User: The target is an anti-sigma regulatory factor (Ser/Thr protein kinase) from Nonomuraea. How does this 63-residue minibinder sit on it?

Target: MTWSFTRADARHLRRSLATHVAGRGLSGVRCAEFVLAVHEGVMNVVEHGGGAGRVRLWRARHLLCCEISDGGPGIPTQCLDRAGMPGPDGECGRGLWLMDQLTDTVTVTSGLQGTVIQISVRLPA

Starting binder: QRNRALARALIDEVFRRMPKGKASPDDIREVKRLEKEFKHAGSREDRERIALEVIELLFKFID

Folding the sequences together gives this model.
């Protein structure tokens, strides 16, 4: 499943995503956590990626996967550090940190060609 | 544990993102109630329920 989006589409995309995630075996708090994680990635694109991007959702065996991507200028390097919790007033990196807490894996590839954020969660057996 | 740390982080995000002109007094009371319940939660089930309620509240503020 693939959605192209701008800032104006974020709420609709989130609601559409929630429907599809619930249908793929992720329920309750886990569904809400995954949907929130994707929302954080979308807002990264809106804030740093020039305001437009794509979301892809797919299942690979026991993993539910999502990719958020843009063709913008990339995420500042200082915002890519996810090793520690940002401070209460920390500006960048909070969204990526939160995505890492909400999902099983987060990978970020970012540069002058744009940004690709991939997240995954392990589905119940 | 992971659920404990995540629930704390989500509550912190609610307070950080709560917009002054958009949050009703009822919403503010609900966030404070959820924070108090989290501090006293003794089971994983309770912490998961609280996390879900916090996330739903976050989406209300986003929407």
């Amino acid at each position: 499943m693939t959605w192209s989006f701008t800032r104006a589409d974020a709420r609709h995309l989130r609601r559409s995503l929630a429907t599809h995630v619930a249908g793929r075996g992720l329920s309750g708090v886990r569904c809400a956590e995954f949907v929130l994680a994707v929302h954080e990635g979308v807002m990264n694109v809106v804030e740093h990626g020039g305001g437009a991007g794509r979301v892809r959702l797919w299942r690979a065996r026991h993993l539910l996967c999502c990719e958020i991507s843009d063709g913008g200028p990339g995420i500042p390097t200082q915002c890519l550090d996810r090793a520690g919790m940002p401070g209460p007033d920390g500006e960048c990196g909070r969204g990526l940190w939160l995505m890492d807490q909400l999902t099983d894996t987060v990978t970020v590839t970012s540069g002058l060609q744009g940004t690709v954020i991939q997240i995954s969660v392990r589905l119940p057996a | 544990q992971r659920n404990r740390a995540l629930a704390r982080a989500l509550i912190d995000e609610v307070f950080r993102r709560m917009p002054k002109g958009k949050a009703s007094p009822d919403d503010i009371r609900e966030v404070k109630r959820l924070e108090k319940e989290f501090k006293h939660a003794g089971s994983r089930e309770d912490r998961e329920r609280i996390a879900l309620e916090v996330i739903e509240l976050l989406f209300k503020f986003i929407d």

Reply: Binder helix 1 lies against target R94, W97 and L102, while helix 3 covers the stretch from G28 to L36. The binder's tail reaches target R11, R14, R15 and H39. All structures and binding changes here are computed, with no measurement to confirm them.

User: The starting design is our baseline. Binder A9 rests on target W97, and L10 grazes L36 and L98. Would you expect A to F at position 9 and L to F at position 10 to help engagement?

Reply: No, they should hinder it. F9 contacts target M85, R94, W97 and L98, and F10 meets L36, L98 and L102. Two adjacent rings may crowd the interface, though either one's role is unclear.

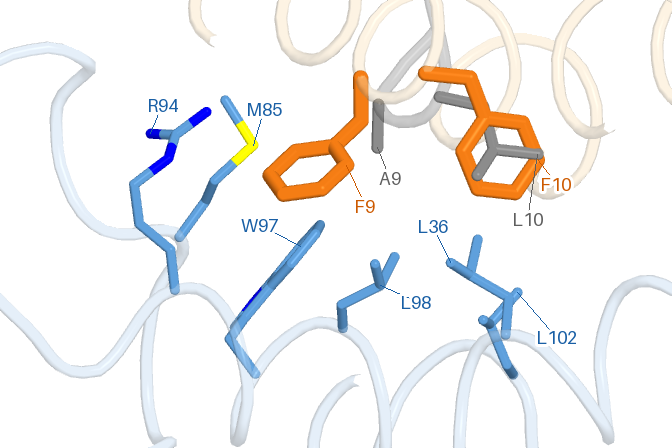
A to F at position 9 and L to F at position 10 near target W97 and L98, with old side chains gray, new ones orange and target residues blue. These views use one predicted model apiece and draw its polar contacts as dashes; the text counts only contacts that most of the models share.

User: Binder E13 forms a salt bridge with target R94, and E48 touches V29. Evaluate E to Q at position 13 with E to L at position 48.

Reply: Predicted affinity decreases sharply. Q13 meets target L98, L48 keeps V29, and binder R16 loses its hydrogen bond to P88. Giving up polar contacts without replacements may be costly.

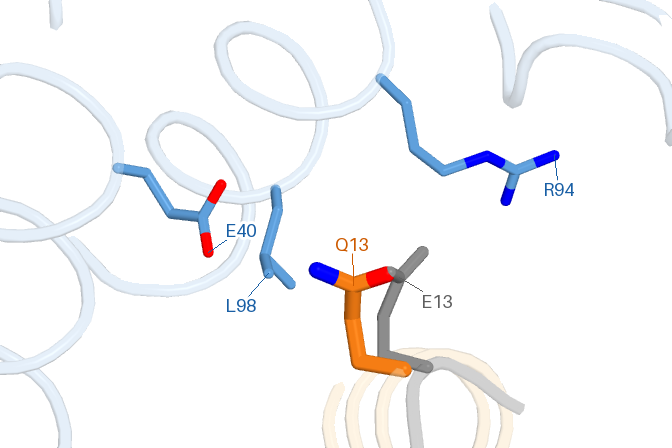
E to Q at position 13, with target E40, R94 and L98.

User: Binder R16 bonds to target P88's backbone but sits against the like-charged R94. In which direction does R to I at position 16, with E to D at position 48 beside target V29, push binding?

Reply: Nowhere much, as modelled. I16 only brushes target R94, and D48 keeps V29. Relieved repulsion may offset the lost bond.

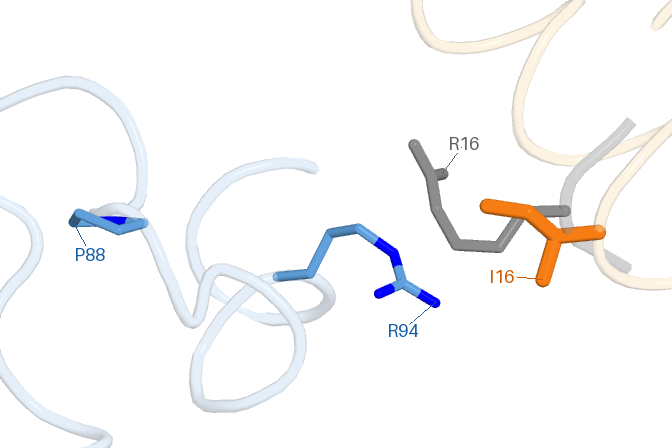
R to I at position 16, with target P88 and R94.

User: Binder L6 touches target L102, and R17 pairs with E40. Would you expect L to R at position 6 and R to H at position 17 to help?

Reply: No, predicted engagement seems unaffected. R6 keeps target L102, pairs with E33 and bonds to Q101's backbone, while H17 has no stable partner. One salt bridge perhaps replaces another.

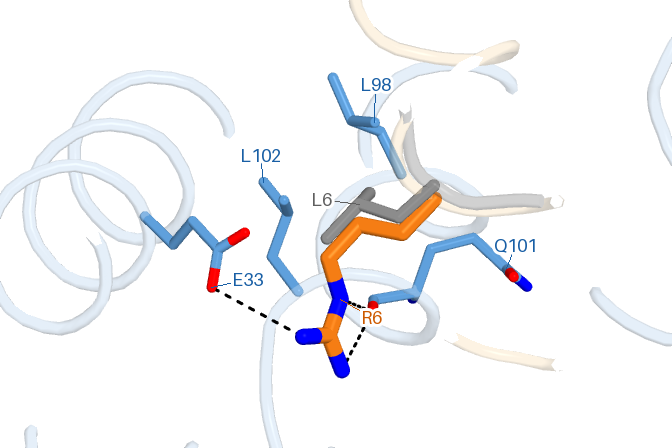
L to R at position 6, with target E33, Q101 and L102.

User: Evaluate A to G at position 9 and E to L at position 48, where the baseline touches target W97 and V29 respectively.

Reply: Computed affinity decreases. G9 hardly reaches target M85 and W97, while L48 stays on V29. Glycine may cost packing and helix stability, and removing the charge at 48 could also matter.

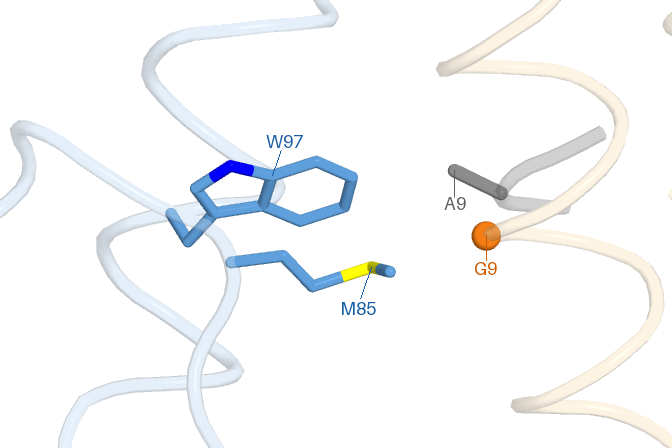
A to G at position 9, with target M85 and W97.

User: Binder L52 covers target G28 and V29, and I55 covers A32, E33 and L36. Which way do L to M at position 52 and I to V at position 55 push binding?

Reply: Downward, in the prediction. M52 adds target A32, but V55 keeps only A32. Valine is probably too short to fill this site.

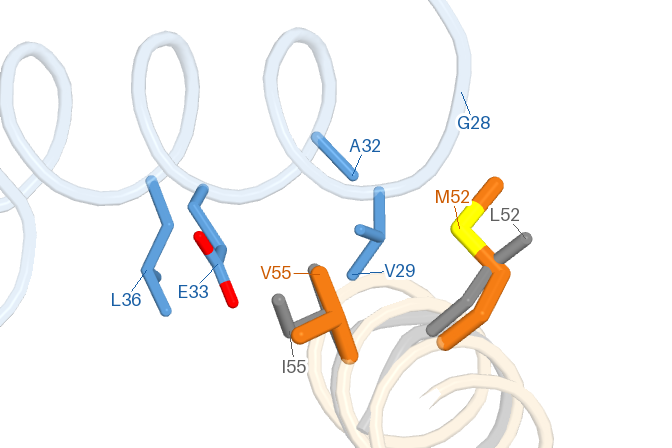
L to M at position 52 and I to V at position 55, with target V29, A32 and L36.

User: Would you expect E to Y at position 13 and E to D at position 48 to help, given that these glutamates contact target R94 and V29 respectively?

Reply: Yes, they should, and this mutant becomes the baseline. Y13 hydrogen-bonds to target E40 and lies against L98, while D48 keeps V29. A ring with a polar tip may suit this mixed surface, outweighing the lost salt bridges to target R94 and E40.

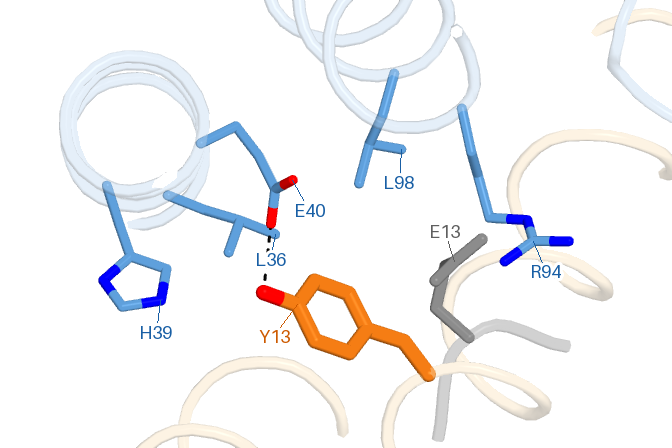
E to Y at position 13, with target E40, R94 and L98.

User: Binder A9 touches target W97, and D63 forms salt bridges with R11, R14 and R15. Evaluate A to F at position 9 with D to P at position 63.

Reply: Predicted affinity increases, so both substitutions join the baseline. F9 spans target M85, R94, W97 and L98. P63 meets target H39 and M43, and its backbone bonds to R14. The added packing plausibly repays the lost charge pairs, and F10 now looks the likelier problem in the double-phenylalanine mutant.

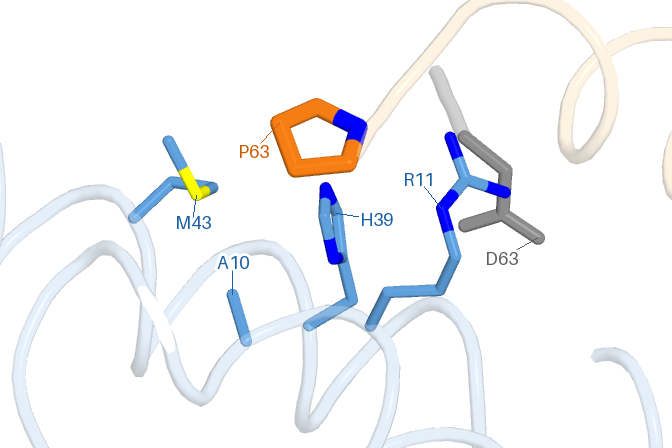
D to P at position 63, with target R11, H39 and M43 and the old binder overlaid on the new pose.

User: Starting from those contacts, in which direction do F to Y at position 9 and P to E at position 63 push binding?

Reply: Downward, as computed. Y9 keeps the same partners, while E63 pairs with target R14 and R15 but leaves H39 and M43. The tail may gain more from packing than from charge, or the hydroxyl at 9 may be awkward to bury.

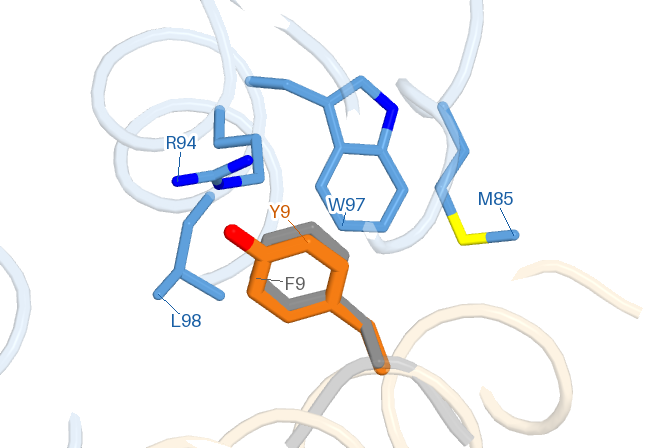
F to Y at position 9, with target M85, R94, W97 and L98.

User: Binder L6 lies on target Q101 and L102, and L10 on L98. Would you expect L to I at position 6 and L to M at position 10 to help?

Reply: No, they should hinder engagement greatly. I6 loses target L102, and M10 only skims L36, L98 and L102. Shape appears to matter here as well as hydrophobicity.

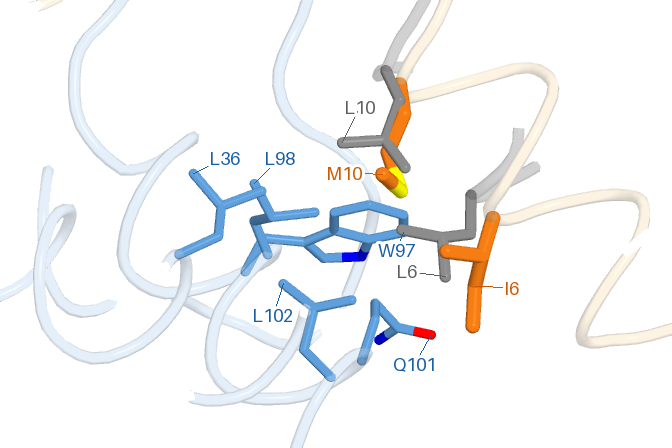
L to I at position 6 and L to M at position 10, with target L98, Q101 and L102.

User: Binder I50 has no lasting target contact, while I62 touches H39 and makes backbone bonds to R11 and R14. Evaluate I to V at position 50 with I to L at position 62.

Reply: Modelled affinity increases, making this the baseline. V50 stays off the target, and L62 retains H39 and the R11 bond. With nothing gained, the contacts don't explain the improvement.

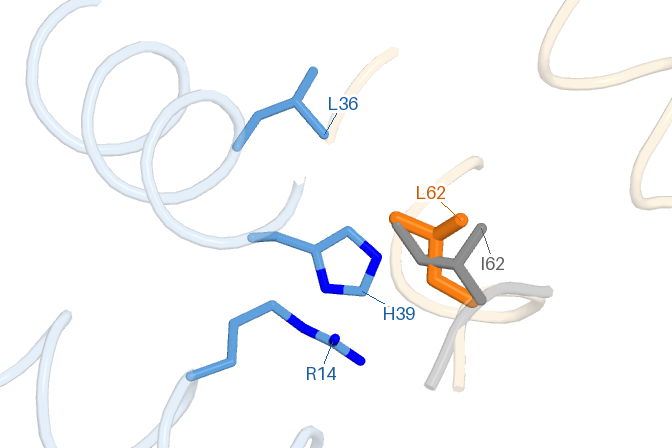
I to L at position 62, with target R14, L36 and H39.

User: Binder R16 remains near target R94, and V50 has no partner. Which way do R to I at position 16 and V to I at position 50 push binding?

Reply: Downward, by prediction, although I16 reaches target P88 and D89. An earlier mutant carrying I16 was neutral, so reverting position 50 may contribute, but neither substitution is tested alone.

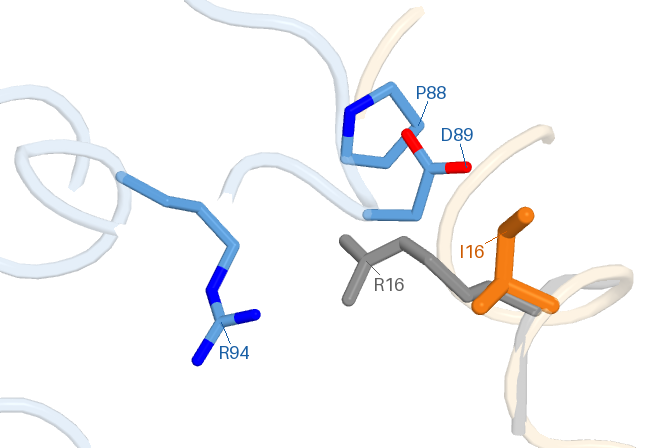
R to I at position 16, with target P88, D89 and R94.

User: Binder L10 grazes target L36 and L98, and I55 covers A32, E33 and L36. Would you expect L to E at position 10 and I to T at position 55 to help?

Reply: No, they should hinder engagement. E10 lands near target E33, which T55 no longer contacts. Charge repulsion and thinner packing are both plausible causes.

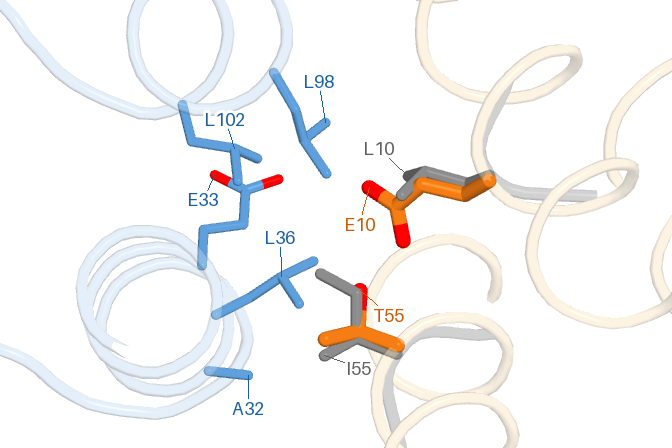
L to E at position 10 and I to T at position 55, with target A32, E33 and L36.

User: Binder L6 meets target Q101 and L102, and F9 spans M85, R94, W97 and L98. Evaluate L to M at position 6 with F to V at position 9.

Reply: Expected affinity falls steeply. M6 keeps both partners, but V9 loses target R94 and L98, and binder A5 leaves W97. Valine probably cannot cover the ring's footprint.

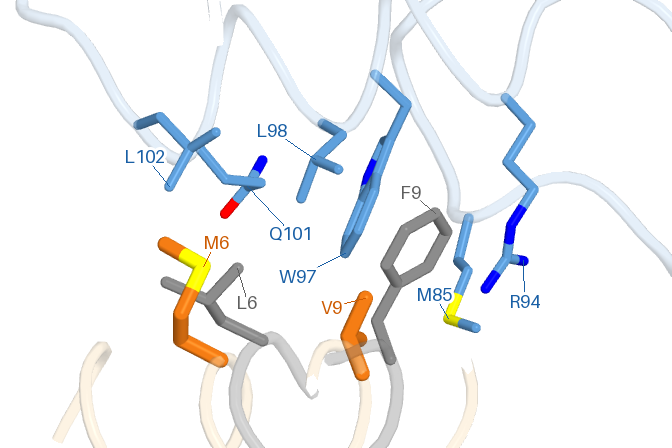
L to M at position 6 and F to V at position 9, with target R94, W97, L98 and L102.

User: Binder L10 lightly touches target L36 and L98, as K60 does R11. In which direction do L to A at position 10 and K to I at position 60 push binding?

Reply: Far downward, in the model. Neither new residue holds a contact, binder F9 loses target W97, and Y13 loses E40. L10 may brace its neighbours, though losing the lysine could also contribute.

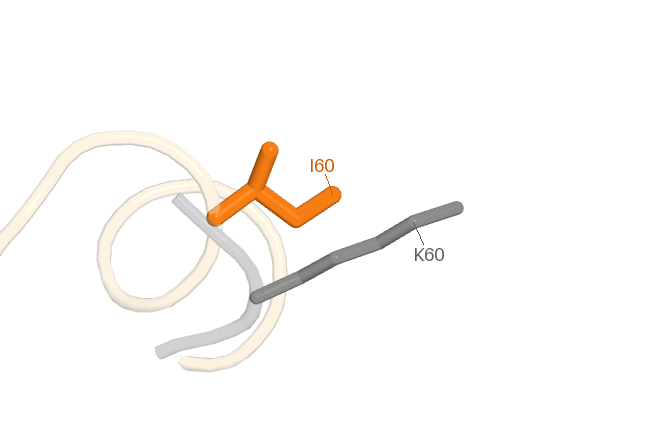
K to I at position 60, with no target residue near enough to draw.

User: Binder L6 sits on target Q101 and L102, and F59 on R14, V35 and L36. Would you expect L to S at position 6 and F to V at position 59 to help?

Reply: No, they should hinder engagement severely. S6 loses its partners, V59 just brushes target R14, and the binder shifts, with F9 leaving M85 and R94. Shrinking a likely anchor on each helix seems to unseat it.

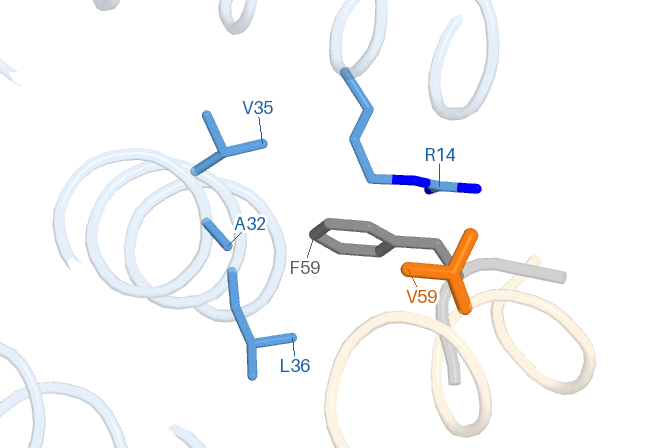
F to V at position 59, with target R14, V35 and L36.

User: Which design is best overall, and what does this target want?

Reply: The last baseline, predicted to bind far better than the start and with a confidently modelled interface, carries F9, Y13, D48, V50, L62 and P63.

Its sequence: QRNRALARFLIDYVFRRMPKGKASPDDIREVKRLEKEFKHAGSREDRDRVALEVIELLFKFLP

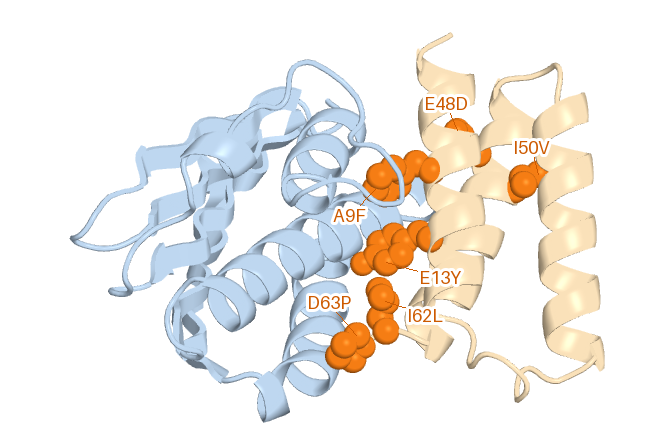
The final complex, with the target pale blue, the binder pale orange and side chains changed from the start as orange spheres.

On binder helix 1, the predictions favor leucine at 6 against target Q101 and L102, phenylalanine at 9 on the patch around W97, and tyrosine at 13 reaching E40 and L98. Leucine at 10 seems worth keeping despite its light contacts.

On helix 3, they favor full-sized hydrophobic residues, L52, I55 and F59, along target G28 to L36. In the tail, they favor L62 and P63 against target H39 and M43, with backbone bonds to R11 and R14.

Because substitutions come in pairs, individual credit is uncertain. Still, the predictions argue against shrinking the hydrophobic anchors, placing a ring or an acid at 10, or trading the tail's packing for salt bridges.